# Side-chain choices in a minibinder for ZapA

This site on the cell division protein ZapA, from Bacteroidota, poses a mixed chemical problem. Its helices present a broad spread of aliphatic and aromatic side chains, a strand offers backbone hydrogen bonds, and charged residues lie among them. A binder has to cover the nonpolar surface while leaving the polar groups either paired or in water.

The ZapA sequence, which may be one domain of the protein: MSELIPITITVGDRSYRIKVEPEHEESVRKTARFIHDKVQEFKQQFAGKDMQDYVSMALIWFATQNAQQVQGQLLSQELEEGFNRLDAMLDKQIAALGAEGNA

The starting 83-residue minibinder: QRPATIAELLLFFAAQANGVPPDAIEFDFDGYSPDELRALKRAARLGYEALLDNLSPEGLEEAKGMSPEEFAAAVLERAKRRQ

Modelled complex:
């Protein structure tokens, strides 16, 4: 049984509260720092956009970087798994809150 | 109250690339209303679908000859023109 601990990370101009397994905390913090720095690089390089745009550019950059190096198929599988898990977490929370939109 | 960005998806994907299993991370959605959570689902799906379009064989063919940064900027601009 894994116990998740809450941590707060910063990406762009927002802080996000997440829960992580303790053995992965440092890796997740380093990853968050890495993507935050890339978002800031895009902000410096591409003027006139909002922070959501820079976060989106960083996501596209990161996914494209991996696809160009190895195999787009593997990247798509990992992205699909991540999306499905995020989507399931959201469904679970909505269901736990009850009837307000569950029908 | 703003819909969350796609930063959660980015973190999830980048962490997996660094060897963090998907089940080692949970996002904390305490304090969000059901309407906010539904908006978050919509935003996440739209971001995911846009990303898949650009990782397709057609999208990757367009990326030939661009730096990854140039390609990411071009993809964003195309997505914004489509709305």
């Amino acid at each position: 049984m894994s116990e998740l601990i809450p941590i707060t990370i910063t990406v762009g101009d927002r802080s996000y509260r997440i829960k992580v397994e303790p053995e992965h905390e440092e890796s997740v913090r380093k990853t968050a720092r890495f993507i935050h720095d890339k978002v800031q690089e895009f902000k410096q390089q591409f003027a006139g956009k909002d922070m959501q745009d820079y976060v989106s550019m960083a996501l596209i950059w990161f996914a494209t970087q991996n696809a160009q190096q190895v195999q787009g198929q593997l990247l798509s599988q990992e992205l699909e798994e991540g999306f499905n898990r995020l989507d399931a977490m959201l469904d679970k929370q909505i269901a736990a809150l009850g009837a307000e939109g569950n029908a | 109250q703003r819909p969350a960005t796609i930063a959660e998806l980015l973190l999830f994907f980048a962490a997996q690339a660094n060897g963090v299993p998907p089940d080692a991370i949970e996002f904390d959605f305490d304090g969000y209303s059901p309407d906010e959570l539904r908006a978050l689902k919509r935003a996440a799906r739209l971001g995911y679908e846009a990303l898949l379009d650009n990782l397709s064989p057609e999208g990757l063919e367009e990326a030939k000859g661009m730096s990854p940064e140039e390609f990411a900027a071009a993809v964003l601009e195309r997505a914004k023109r489509r709305q």

All structures and binding outcomes here are computational estimates, and none has been measured. Each mutant is made from the best design so far, called the parent, and compared with it. Residues belong to the binder unless marked as ZapA's or the target's.

Mutant 1. P3→A scores about level with the parent. In the N-terminal loop, proline only grazes ZapA R14 and Q52, while alanine settles against that glutamine. The small added contact brings no predicted benefit, and the starting design remains the parent.

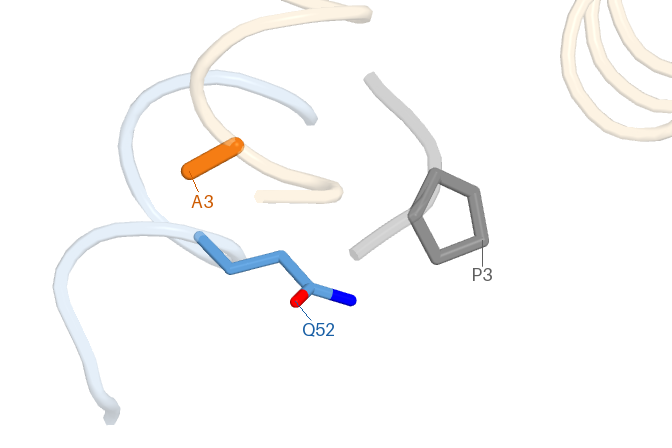
P3→A beside ZapA Q52, with the old binder laid onto the new pose, the old side chain gray, the new one orange and the target blue. Dashes in these pictures mark polar contacts in a single prediction; a bond that most other predictions lack is treated as absent in the text.

Mutant 2. I6→Y, A17→V and N18→S together leave the prediction essentially unchanged. The loop tyrosine rests on target Q52, whereas isoleucine lay against target S56 and L59. In helix 1, valine extends alanine's contact with ZapA F62 to ZapA A63 and N66, and serine preserves asparagine's hydrogen bond to target T31. Gains and losses may cancel, and none of the three is kept.

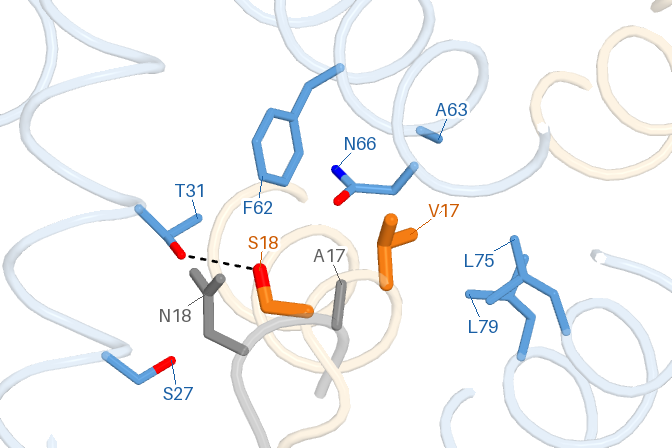
A17→V and N18→S among ZapA S27, T31, F62, A63 and N66.

Mutant 3. L10→T is expected neither to help nor to hurt, so leucine stays. This helix 1 position faces a nonpolar patch of ZapA I35, A58 and L59. The shorter, more polar threonine loses the alanine but still reaches the two larger side chains, which may be enough.

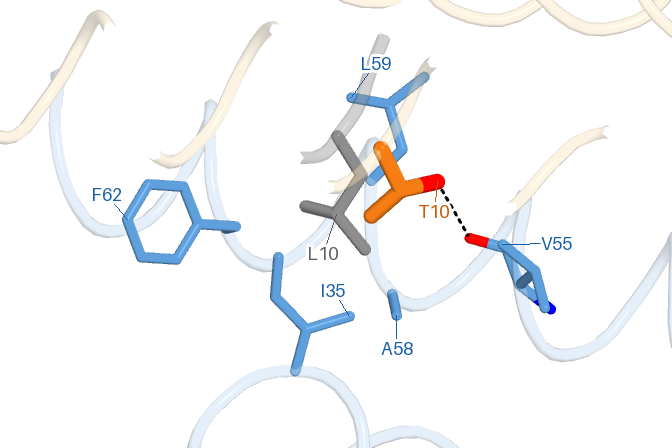
L10→T facing ZapA I35, V55, A58, L59 and F62.

Mutant 4. F27→R scores below the parent and is dropped. From the binder's strand, phenylalanine lies against ZapA I18 and L86. The mutant cannot be placed reliably on the target, so arginine's contacts are unknown. A reasonable inference is that a charged group is a poor replacement for an aromatic ring between two hydrocarbon side chains.

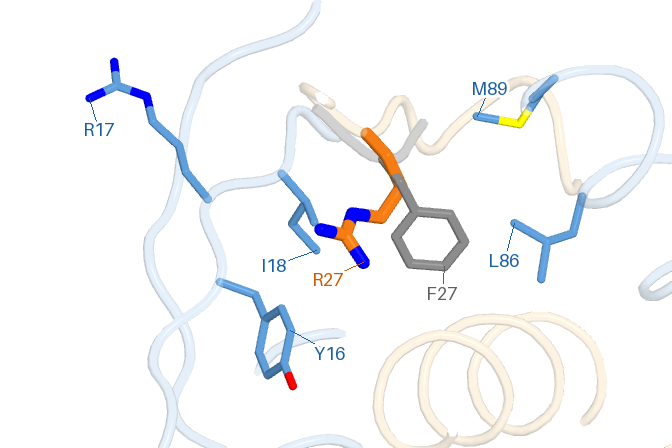
F27→R with ZapA Y16, R17, I18, L86 and M89.

Mutant 5. With R2→Y, E8→Y and L10→M, the design ties with the parent. Loop residue 2 trades a like-charge approach to target R14 for contact with target Q52. In helix 1, residue 8 shifts from ZapA Y16 to L86, and methionine keeps ZapA I35 and L59 while exchanging A58 for V11 and V55. The new packing yields no net predicted gain, and the parent stands.

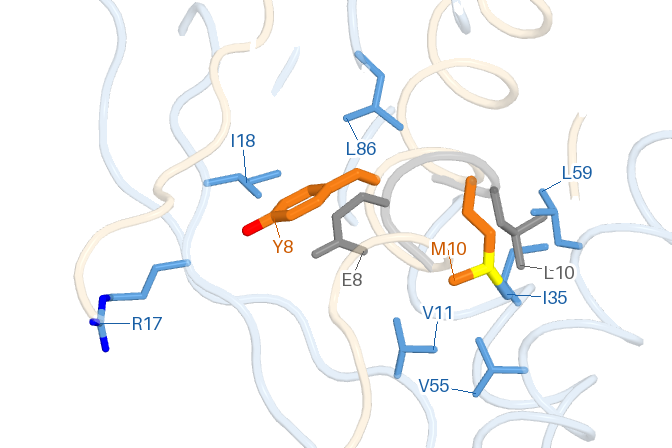
L10→M and E8→Y near ZapA V11, I35, V55, L59 and L86.

Mutant 6. F71→R makes no appreciable difference to the prediction and is not kept. Both side chains lean on ZapA T64 from helix 4. Arginine's methylene groups can probably supply this modest contact while its charge stays in water.

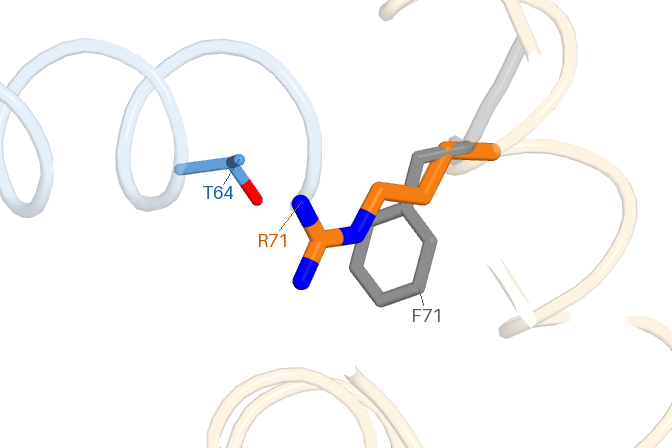
F71→R next to ZapA T64.

Mutant 7. E77→G comes out even with the parent. The helix 4 glutamate forms a salt bridge with target K49, and glycine has no lasting contact. Exposed ion pairs often contribute little because water competes for both partners, which may apply here. The parent retains its glutamate.

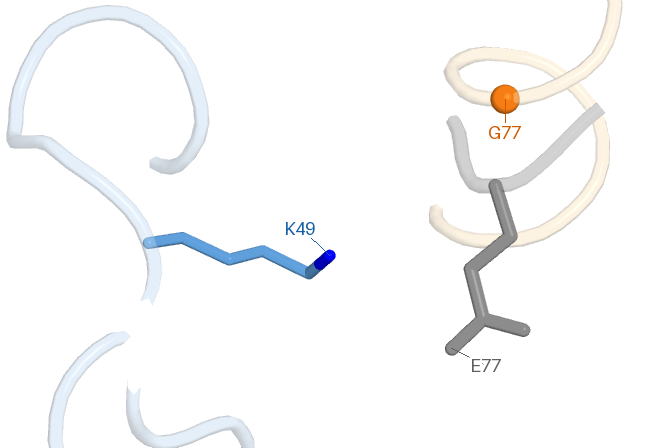
E77→G and ZapA K49.

Mutant 8. Combining L51→I, L55→T and F71→R gives about the parent's result. In helix 2, isoleucine keeps ZapA I60 and A63 but swaps L59 for L79, while threonine gives up target L75 and only brushes target A67. Arginine in helix 4 now just skims ZapA T64 and Q68. The model tolerates this looser arrangement, but the set is not carried forward.

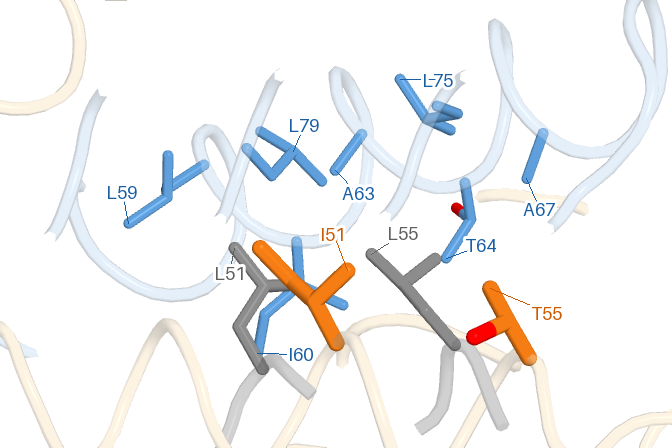
L51→I and L55→T amid ZapA L59, I60, A63, A67, L75 and L79.

Mutant 9. K80→N scores much like the parent. Lysine, near the end of helix 4, pairs with ZapA D53, and the shorter, neutral asparagine finds no steady partner. Losing the salt bridge has no evident cost in this mutant, and the parent is unchanged.

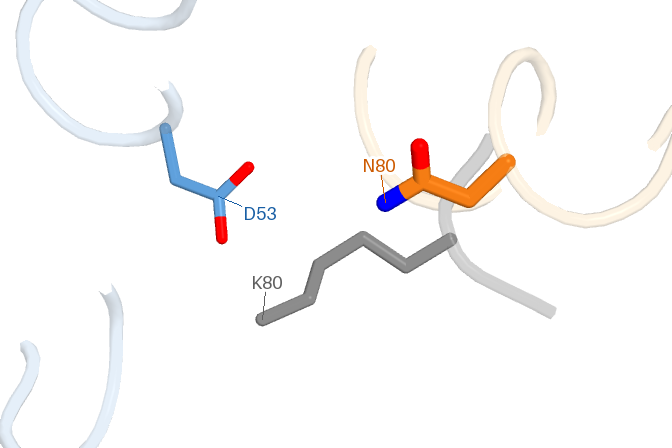
K80→N opposite ZapA D53.

Mutant 10. For Q16→R, the prediction is again flat. Glutamine in helix 1 donates a hydrogen bond to the backbone of target E78, whereas arginine simply lies against that residue. Although the charges are complementary, no salt bridge appears in the model. Glutamine stays in the parent.

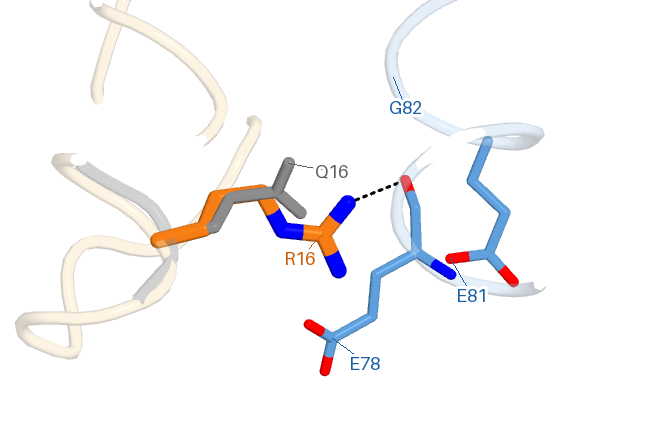
Q16→R alongside ZapA E78, E81 and G82.

Mutant 11. R45→F comes out neither ahead nor behind and is set aside. Both residues contact ZapA F83 from helix 2. An aromatic pair looks attractive, but arginine's long chain and flat guanidinium may already cover the ring adequately.

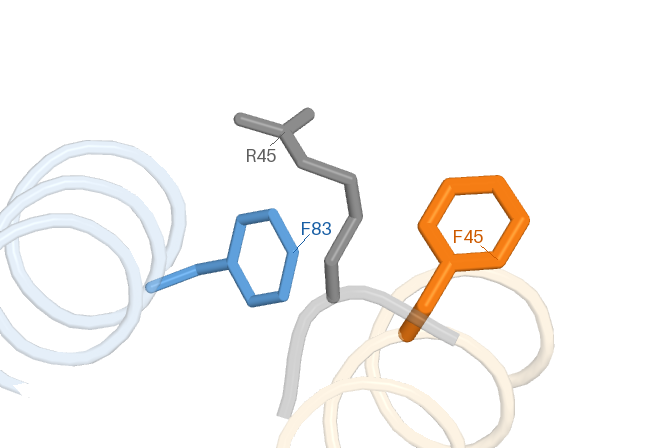
R45→F against ZapA F83.

Mutant 12. I6→P scores above the parent. Isoleucine touches ZapA S56 and L59, while proline sits on ZapA V55 and S56. Nearby, binder E8 gains target L86, and binder F12 gains target L86 and M89. Proline restricts the backbone just before helix 1, so it may help start that helix and seat it against the target. This mutant becomes the parent.

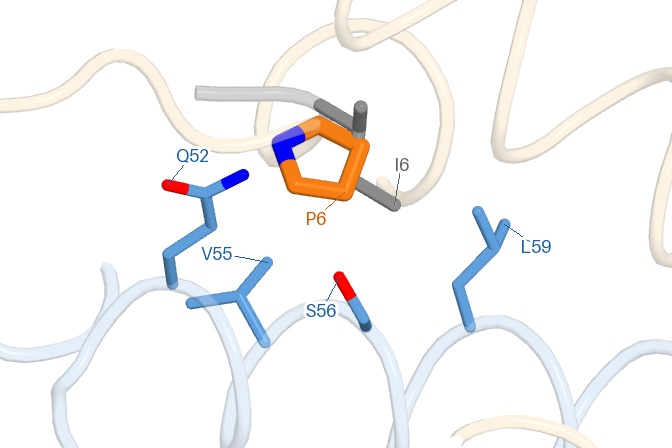
I6→P with ZapA Q52, V55, S56 and L59.

Mutant 13. N54→A comes out far ahead in the prediction and is carried forward. The helix 2 asparagine has no stable target contact, and alanine only grazes ZapA I60 and T64. Elsewhere in that helix, binder A50 gains target I60 and binder A43 gains target Q52. Removing a polar amide and adding a good helix former may let the helix settle better, but the contacts alone do not explain so large an effect.

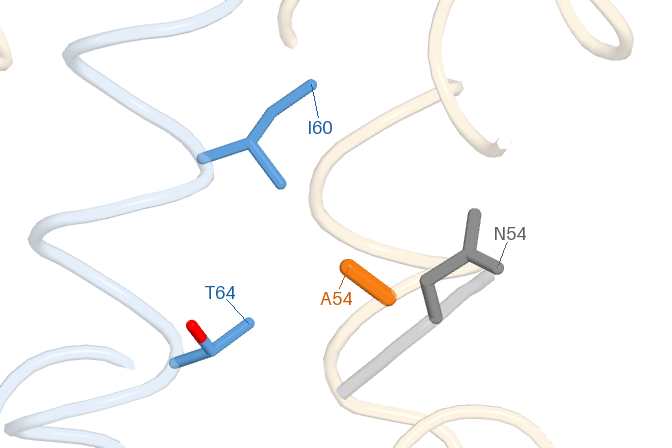
N54→A near ZapA I60 and T64, with the old binder laid onto the new pose.

Mutant 14. K80→S is expected to hurt badly, so lysine stays. Serine loses the salt bridge to ZapA D53 and makes no steady replacement. Along helix 4, binder E69 also loses its packing against target W61, and binder A73 loses target M57. The missing bridge cannot be the whole explanation, since K80→N removes it harmlessly in the earlier parent. The newer parent may depend on it more, or serine may disturb the helix differently.

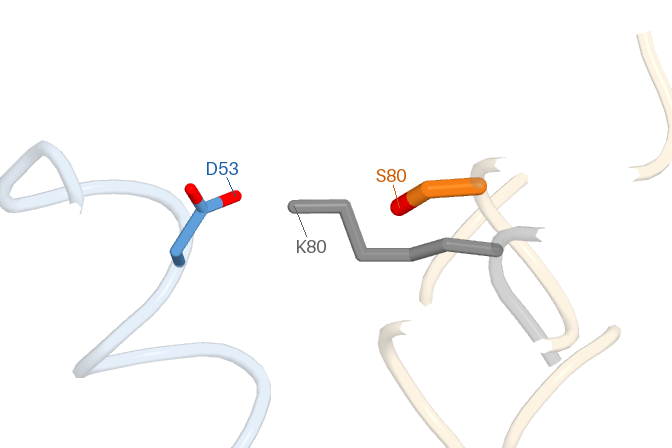
K80→S opposite ZapA D53.

Mutant 15. L51→V is expected to help and joins the parent. At this stage the helix 2 leucine contacts only ZapA L59, whereas valine meets ZapA L59, I60, A63 and L79. A compact side chain may nest more closely in this nonpolar patch. Branching near the backbone is not clearly the cause, because isoleucine shares it and mutant 8 shows no gain, though with other substitutions and another parent.

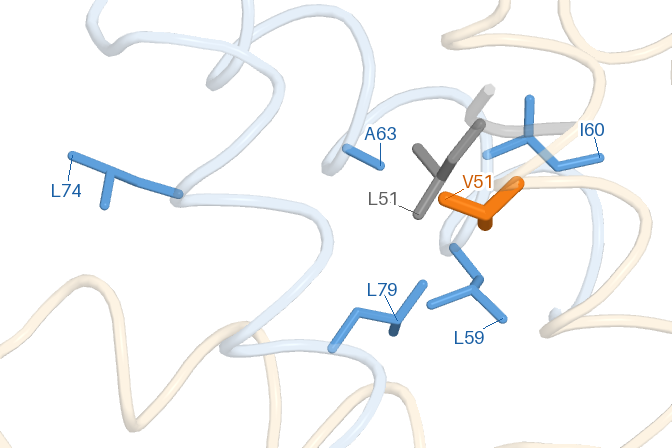
L51→V among ZapA L59, I60, A63, L74 and L79.

Mutant 16. L40→I scores on a par with the parent and is not adopted. Either isomer rests on ZapA L90 from helix 2, suggesting that this contact is insensitive to where the side chain branches.

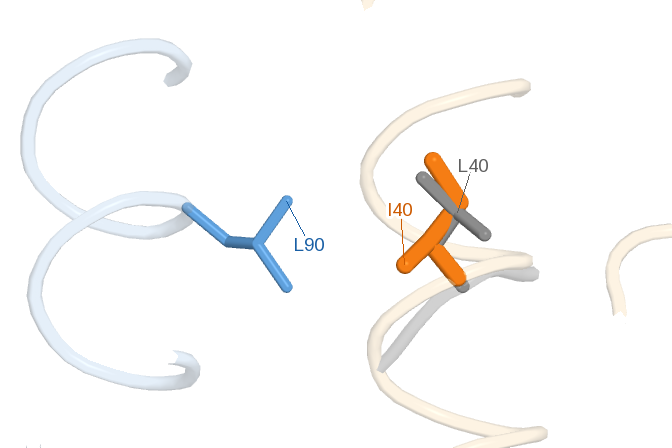
L40→I beside ZapA L90.

Mutant 17. Together, P6→V, F29→L and R45→K come out behind in the prediction and are discarded. Valine keeps proline's current partners, ZapA V55, S56 and L59, but lacks its backbone constraint. In the loop after the strand, leucine retains target L90 and Q93 while trading L86 for M89. Lysine, like arginine, lies on target F83. Lost rigidity or the lost aromatic ring could be responsible, but no substitution is isolated.

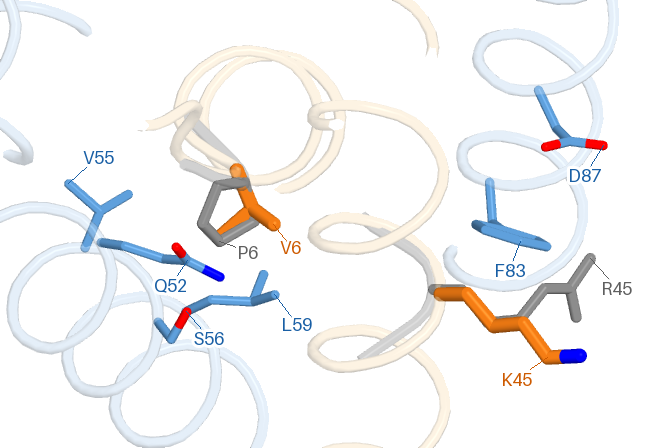
P6→V and R45→K with ZapA V55, S56, L59, F83 and D87.

Mutant 18. F12→L, Q16→V and F71→H jointly score above the parent, and all are kept. In helix 1, leucine retains only ZapA G82, giving up the ring's contacts with ZapA R85, L86 and M89. Residue 16 moves from target E78 to target L74, a natural partner for valine, and binder F13 shifts from target F62 and A63 to target L59 and G82. Histidine in helix 4 only skims ZapA T64, where phenylalanine made fuller contact. Repacking around helix 1 may explain the gain, but no single substitution can take the credit.

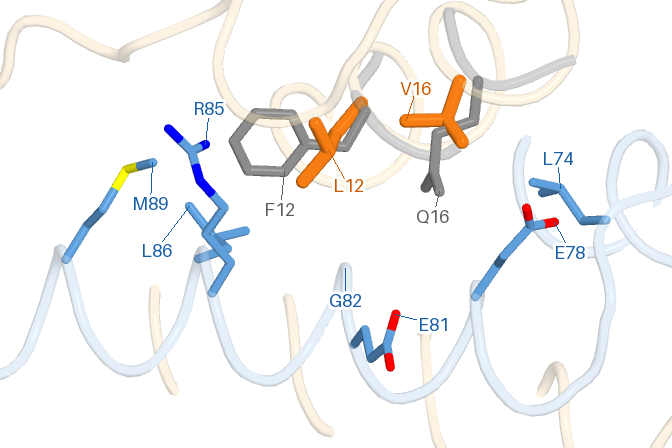
F12→L and Q16→V near ZapA L74, E78, G82, R85, L86 and M89.

Mutant 18 is the best design overall, carrying I6→P, F12→L, Q16→V, L51→V, N54→A and F71→H. It scores far above the start, and its interface is predicted with confidence.

Its sequence: QRPATPAELLLLFAAVANGVPPDAIEFDFDGYSPDELRALKRAARLGYEAVLDALSPEGLEEAKGMSPEEHAAAVLERAKRRQ

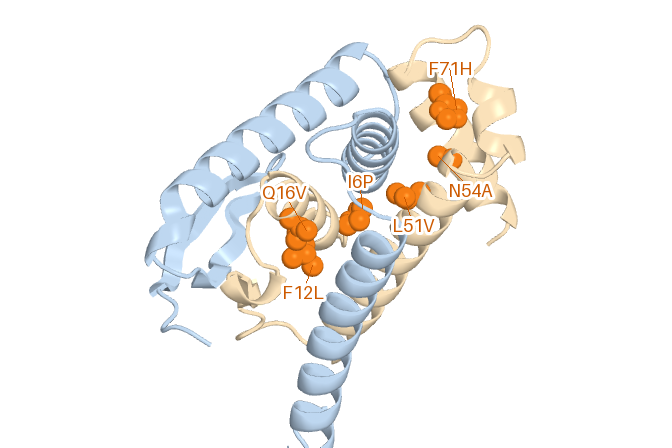
The final complex, with ZapA pale blue, the binder pale orange and the side chains that differ from the start as orange spheres.

The predictions favor a binder with nonpolar helical faces and a paired strand. In helix 1, L9, L10, L11 and F13 cover a surface that includes ZapA I35, L59, L79 and F83. In helix 2, L40, Y48 and V51 meet target L90, F83 and I60, respectively, and in helix 4, A72 and L76 cover target M57 and I60. The binder's strand forms backbone hydrogen bonds with ZapA R17 and K19 and presents the ring of binder F27 to target I18 and L86. Salt bridges join binder K41 to target D87 and D91, binder E69 to target K38, and binder K80 to target D53. Many of these positions are never varied, so their importance rests on modelled contacts alone.

The best-supported preferences are for rigid proline at binder position 6, compact valine at 51 and small, helix-friendly alanine at 54, with phenylalanine retained at 27 and lysine the safest choice at 80. L12, V16 and H71 are favored as a set. The predictions argue against arginine at 27, serine at 80 and the combination of V6, L29 and K45, while positions 3, 10, 40, 45 and 77 tolerate the single substitutions tried. Added bulk brings no predicted gain in these mutants, and the site appears to favor compact side chains that let the helices sit well.